The target is an AHH domain-containing protein from Bacillota.

Target sequence: MRNFQDAHPTKPVQIHHFASNKSKVYTPQFELILQNYEDLDLDGEWNKEPLHHQGRHPNDYHDFVLQQMKDINLIAQGNSEIFKKEFESRVKDVIRNKEEMLYSAYWKKLKSGS

Starting minibinder sequence: QPPPDLPTPIPSSAEFHEFLREAGEAHVLEQEVDDSDDGETPEEAAALRRNTRRINRLLRRWLRRRAAA

In silico complex, binder last:
């Protein structure tokens, strides 16, 4: 039995773009990174998953994804298959197993407990 | 001679914020966008894509200028 925090609110299942395609701040930075990869764009299946989520996600969440993509870019060095593999483990696996990261309460708690 | 297809340099957060200020776009740092899939019109989606392309064009030019300095 896994020890869950109450991380599964009764939110609808909707397709989530892990690296947002709707942010004036973050989307340009994501797309700049993806220019190094021939066949990757933000609408690809590598960036999407159905999750229990709704509403705004905080800048701390987007900063997390952005930092991971910057780290992945250094690892993958233009290789799309390596990029997707690293994105799966560093971003998608992390968030699907800790969906509270999508919301500000998680980040506020994390910063105040330091 | 450098390779012809070098990866695009990726700015730090501080560099990106400086770019936004120099480009007169600092106001976007104060905006939060609802990234839920419901309610977005095709017009809103197109406007976001146009803005993203515009910002990326400006950012690439800015990064080249800094690299030359």
């Amino acid at each position: 039995m896994r020890n869950f925090q109450d991380a599964h609110p009764t939110k609808p299942v909707q397709i989530h773009h892990f690296a947002s395609n709707k942010s004036k701040v973050y989307t340009p930075q994501f797309e700049l990174i993806l220019q190094n990869y021939e066949d990757l764009d933000l609408d690809g299946e590598w960036n999407k998953e159905p999750l229990h989520h709704q509403g705004r996600h905080p800048n701390d969440y987007h900063d997390f994804v952005l930092q991971q993509m910057k780290d992945i870019n250094l690892i993958a060095q233009g290789n799309s298959e390596i990029f997707k593999k690293e994105f799966e483990s560093r971003v998608k696996d992390v968030i699907r197993n800790k969906e509270e990261m999508l919301y500000s309460a998680y980040w506020k708690k994390l910063k105040s407990g330091s | 001679q450098p390779p012809p297809d070098l990866p695009t340099p990726i700015p730090s957060s501080a560099e990106f914020h400086e770019f936004l200020r120099e480009a007169g776009e600092a106001h976007v740092l104060e905006q939060e966008v609802d990234d839920s899939d419901d309610g977005e019109t095709p017009e809103e989606a197109a406007a976001l894509r146009r803005n993203t392309r515009r910002i990326n064009r400006l950012l690439r030019r800015w990064l080249r200028r800094r690299a030359a300095a």

All structures here are computed, and each change's effect is inferred from a model's assessment of the interface rather than measured.

The first step is T8L+T52A. The binder's loop residue T8 rests on target L32 and makes a backbone hydrogen bond to N36, while T52, in helix 3, lies against target T27, P28 and E31. The pair brings a predicted gain and is carried forward. L8 still meets L32, without the bond to N36, and A52 touches only T27 and P28. Leucine may be a better nonpolar partner for L32, and alanine an easier fit against the target helix, but neither change is tested alone.

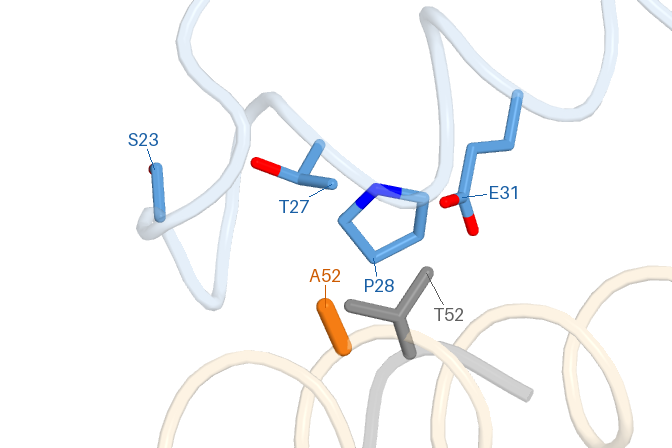
T52A near target S23, T27, P28 and E31, with the old side chain gray, the new one orange and target residues blue. In every panel, a dashed line is a polar contact in that particular model; a bond that most other predictions lack is treated as absent in the text.

Next comes N51E, in helix 3, where the asparagine leans on target K24. This is expected to enhance affinity, so it is kept. E51 touches the same lysine, and its negative charge plausibly complements the positive one, although no salt bridge is modelled.

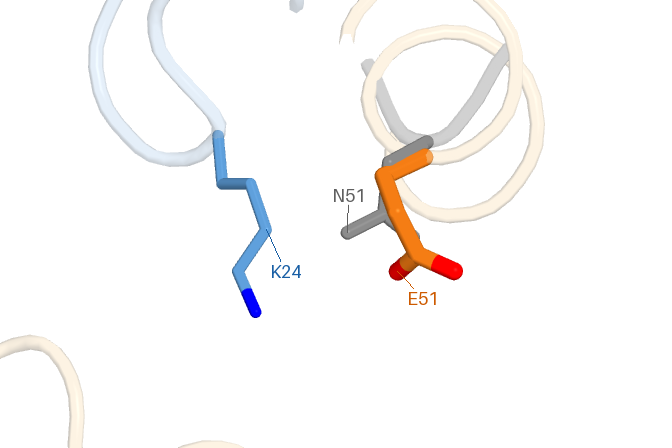
N51E beside target K24.

L8P+S36D alters two loop positions. L8 touches target L32 and, in the best design so far, makes a backbone hydrogen bond to Q35; S36 grazes target G55 and R56. The result is a predicted loss, and both changes are dropped. P8 only brushes Q35 and N36, and D36 has no stable partner. Proline restricts the backbone and lacks an amide hydrogen, which may unseat this loop, though S36D could contribute.

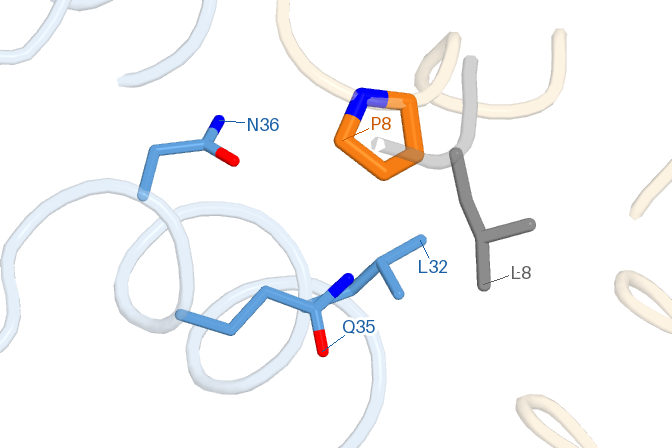
L8P with target L32, Q35 and N36.

L8E+F16Y replaces the same leucine, along with F16 of helix 1, which sits on target V25 and Q29. Together they are expected to hurt, and neither stays. E8 makes no lasting contact and Y16 retains only Q29, although binder P7 now reaches target N36. Losing nonpolar contact with L32, V25 or both is a likely cause.

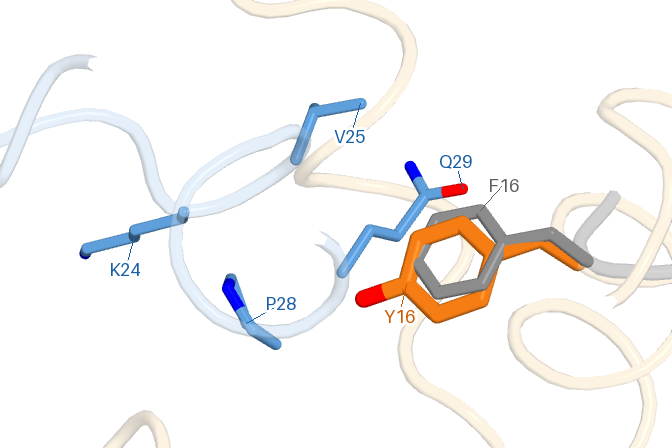
F16Y with target K24, V25, P28 and Q29.

E40D shortens a binder loop residue that lies against target K22 and forms a salt bridge with it. A predicted gain follows, and D40 joins the design. The salt bridge survives without the packing. Perhaps the shorter side chain gives up less freedom of movement to hold the same charge pair.

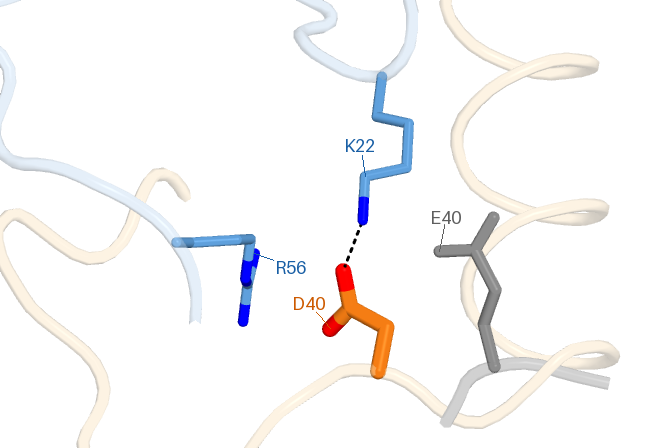
E40D near target K22 and R56.

I10W changes a loop isoleucine nestled among target L32, I33 and K70. It is expected to reduce affinity sharply, so I10 remains. The model cannot place this variant reliably, leaving no new contacts to interpret. Tryptophan may simply be too large for the site.

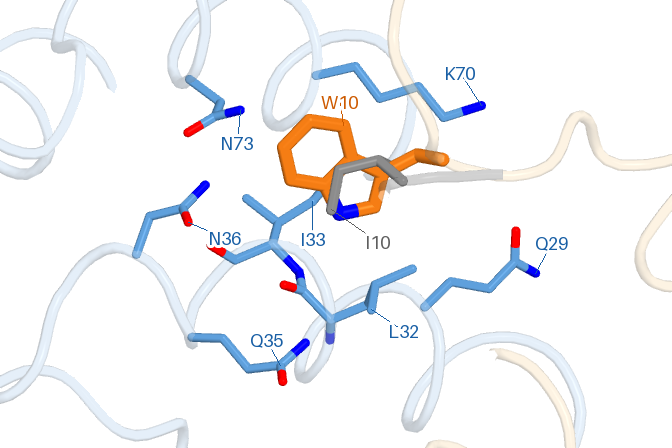
I10W amid target Q29, L32, I33, Q35, N36, K70 and N73.

In helix 3, L63M swaps a leucine that contacts target L32. The predicted loss is large, and the change is discarded. M63 only skims L32, suggesting that branched leucine fills this spot in a way that flexible methionine does not, even though both are nonpolar.

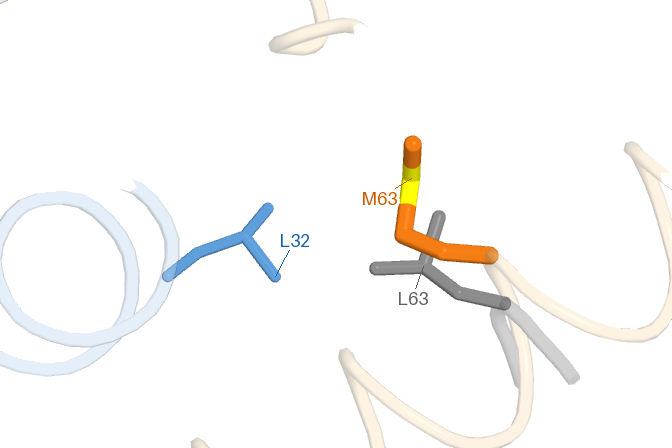
L63M beside target L32.

F16Y+R60Q combines changes to the ring on target V25 and Q29 and to a helix 3 arginine lying on target L32. This step is expected to hurt badly and is set aside. Y16 keeps both partners and adds hydrogen bonds to the target backbone at K24 and V25, whereas Q60 scarcely reaches L32 and Q35. Reduced cover over L32 may matter, but the two effects cannot be separated. Extra hydrogen bonds evidently do not guarantee a better prediction.

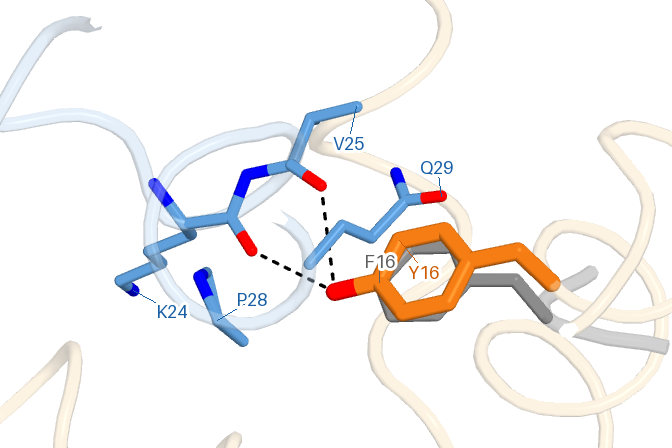
F16Y alongside target K24, V25, P28 and Q29.

L48F puts an aromatic ring in helix 3 where leucine meets target K22. Affinity is expected to fall steeply, and L48 stays. F48 still touches K22, and binder A52 picks up contact with target P28, so the contacts do not explain the result.

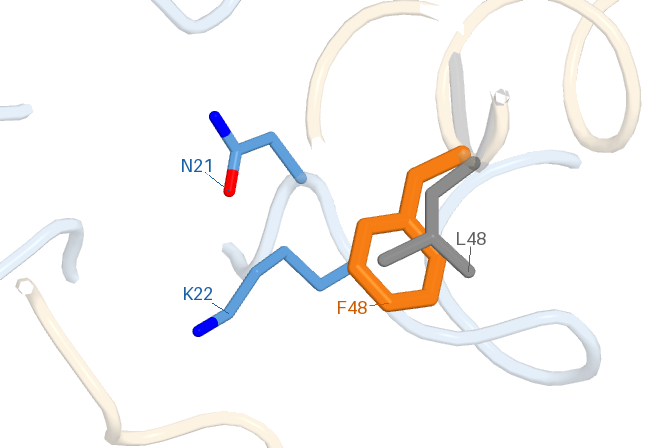
L48F with target N21 and K22, the old binder overlaid on the new pose.

I10N+L48W replaces both the isoleucine on target L32, I33 and K70 and the leucine on target K22. It gives a large predicted loss and is not kept. No trustworthy binding arrangement emerges. Asparagine may be too polar for the first site and tryptophan too bulky for the second. Either could suffice, and the earlier single changes are consistent with both positions preferring a medium-sized aliphatic side chain.

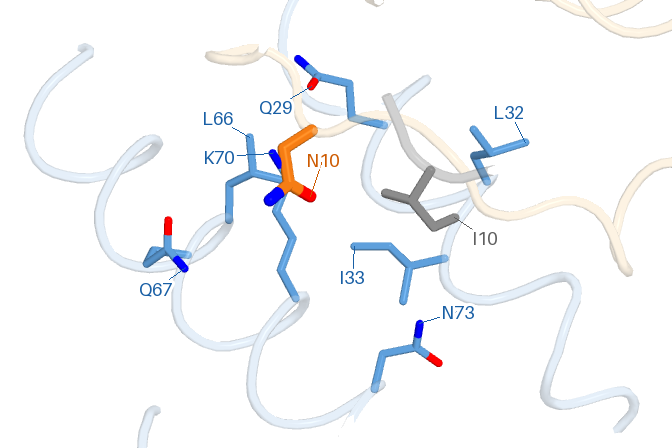
I10N with target Q29, L32, I33, L66, Q67, K70 and N73, the variant overlaid on the earlier design's pose.

F16W+A45G involves the phenylalanine on target V25 and Q29 and a helix 3 alanine in glancing contact with target K22. The pair is expected to reduce affinity greatly and is dropped. W16 meets P28 and Q29, leaving V25, and G45 has no steady partner. Along helix 3, R49 loses target N21, and R60 and L63 lose L32, while A52 gains P28 and R60 hydrogen-bonds to Q35. The larger ring may displace the binder, or glycine may loosen the helix.

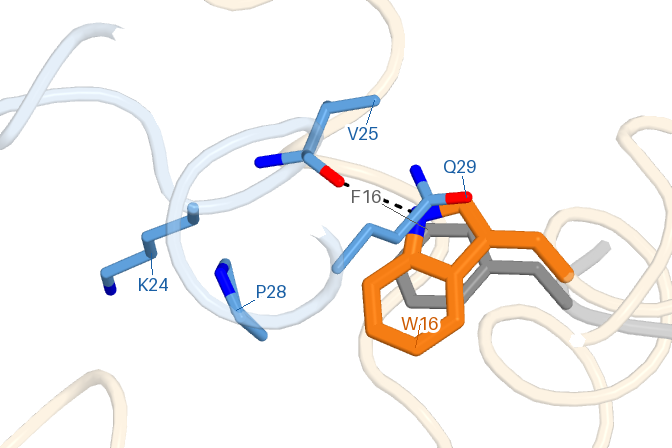
F16W with target K24, V25, P28 and Q29.

In V28L+N56L, the helix 2 valine touches target K24, and the helix 3 asparagine sits on target P28 and hydrogen-bonds to its backbone. These changes are expected to help, and both are carried forward. Binder L28 spans target K24 and V25, while L56 covers target P28, E31 and L32. Binder A52 also gains P28, and R60 leaves L32. Broader nonpolar contact probably outweighs the lost hydrogen bond, though the credit belongs to the pair.

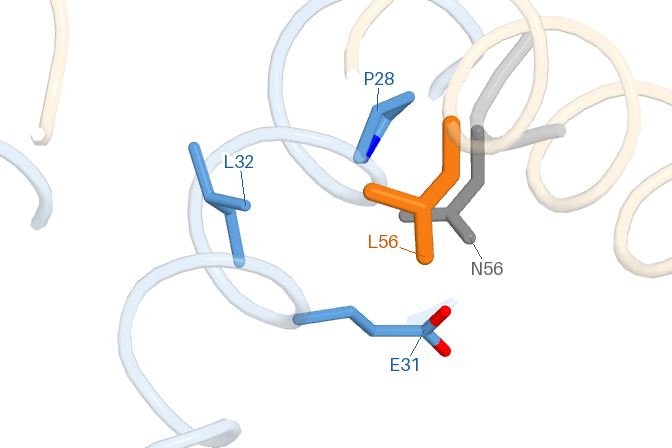
N56L against target P28, E31 and L32.

D37Q removes a charge from a loop position with no consistent target contact. The prediction is essentially unchanged, so D37 is retained. Q37 does reach target R56, but a contact from a possibly mobile loop may be worth little.

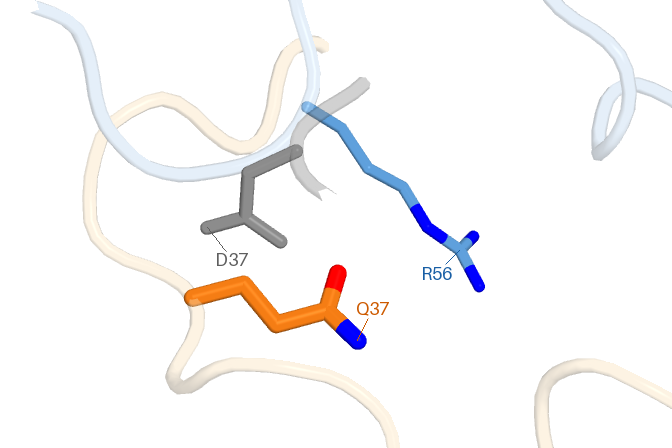
D37Q beside target R56, the old binder overlaid on the new pose.

F16Y+L29I changes the ring on target V25 and Q29 together with a helix 2 leucine that just brushes target N59. It is expected neither to help nor to hurt, and the best design so far stands. Y16 holds both partners and hydrogen-bonds to the V25 backbone, while I29 makes no stable contact. Tyrosine thus seems tolerable here. Its earlier predicted losses may reflect the accompanying changes or the different background, since it is never tested alone.

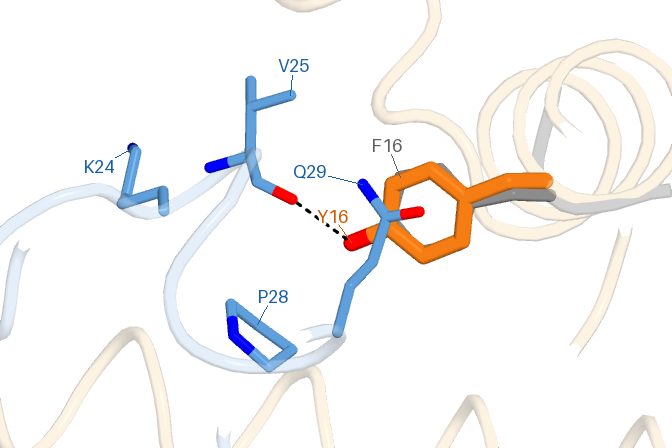
F16Y near target K24, V25, P28 and Q29.

P11V+R53M replaces a loop proline, which touches target L32 and makes a backbone hydrogen bond to K70, and a helix 3 arginine with no regular target partner. The outcome is a predicted loss, and neither is adopted. V11 keeps L32 but not the bond, and M53 merely grazes target T27 and E31. Binder L8 and I10 both come off L32, and L8 loses its bond to Q35. Proline's rigidity may hold this whole stretch in place, although R53M could share responsibility.

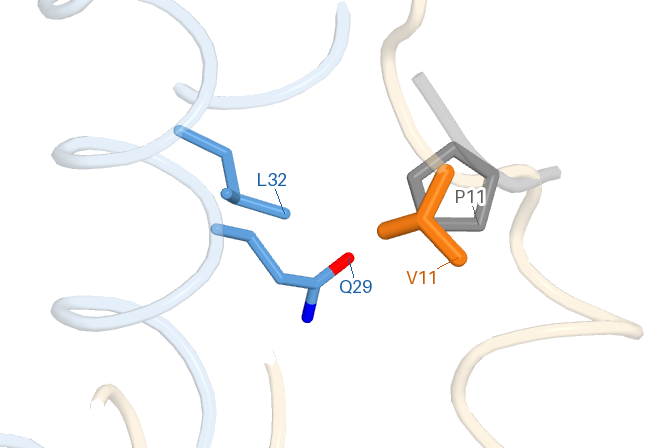
P11V with target Q29 and L32.

D38A trims a loop aspartate that has no persistent contact with the target. Predicted affinity stays about level, and the change is not taken up. A38 finds no partner either, suggesting that this side chain matters little to the interface.

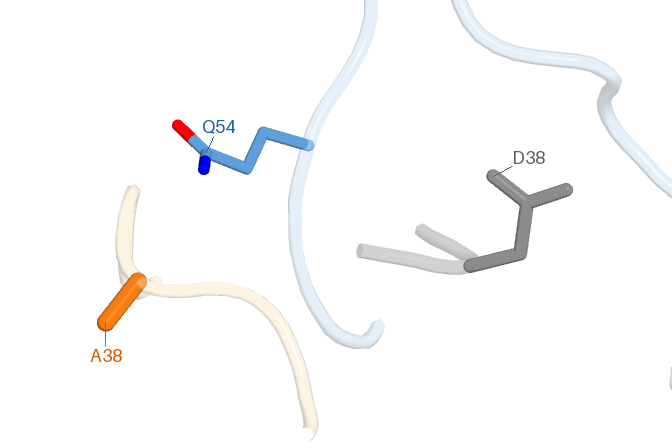
D38A with target Q54, the old binder overlaid on the new pose.

The best design overall carries T8L+V28L+E40D+N51E+T52A+N56L. It shows a large predicted gain over the start, and its interface is modelled with confidence.

Final sequence: QPPPDLPLPIPSSAEFHEFLREAGEAHLLEQEVDDSDDGDTPEEAAALRREARRILRLLRRWLRRRAAA

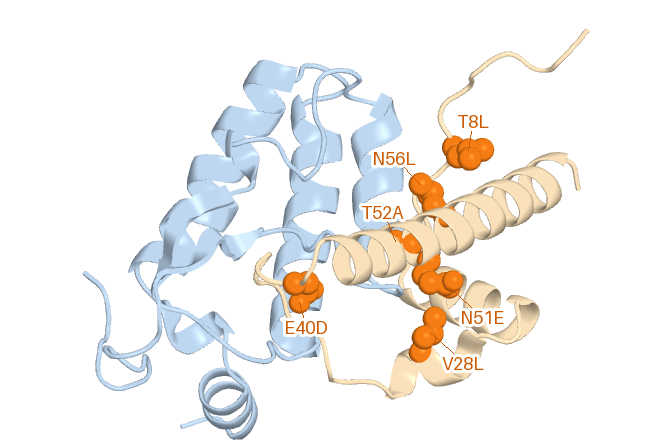
The whole final complex, with the target pale blue, the binder pale orange and side chains that differ from the start as orange spheres.

Above all, the predictions favor well-fitted nonpolar cover around target L32, supplied by binder L8, I10 and P11 from the loop and L56 and L63 from helix 3. Backbone hydrogen bonds tie L8 and P11 to target Q35 and K70, and binder Q31 to target N59. Target P28 is met by the binder's small A52 and aliphatic I55 and L56, and target V25 by the F16 ring and L28. The two target lysines each suit an acid plus a leucine: binder D40 and L48 for K22, and E51 and L28 for K24.

The predictions argue against aromatic bulk at binder positions 10 and 48 and methionine at 63. With less certainty, because the changes come in pairs, they also disfavor proline or glutamate at 8, asparagine at 10, valine at 11, tryptophan at 16 and glutamine at 60. The changes tried at loop positions 37 and 38 make little difference. Overall, the modelled target rewards snug aliphatic packing and complementary charge more reliably than added hydrogen bonds.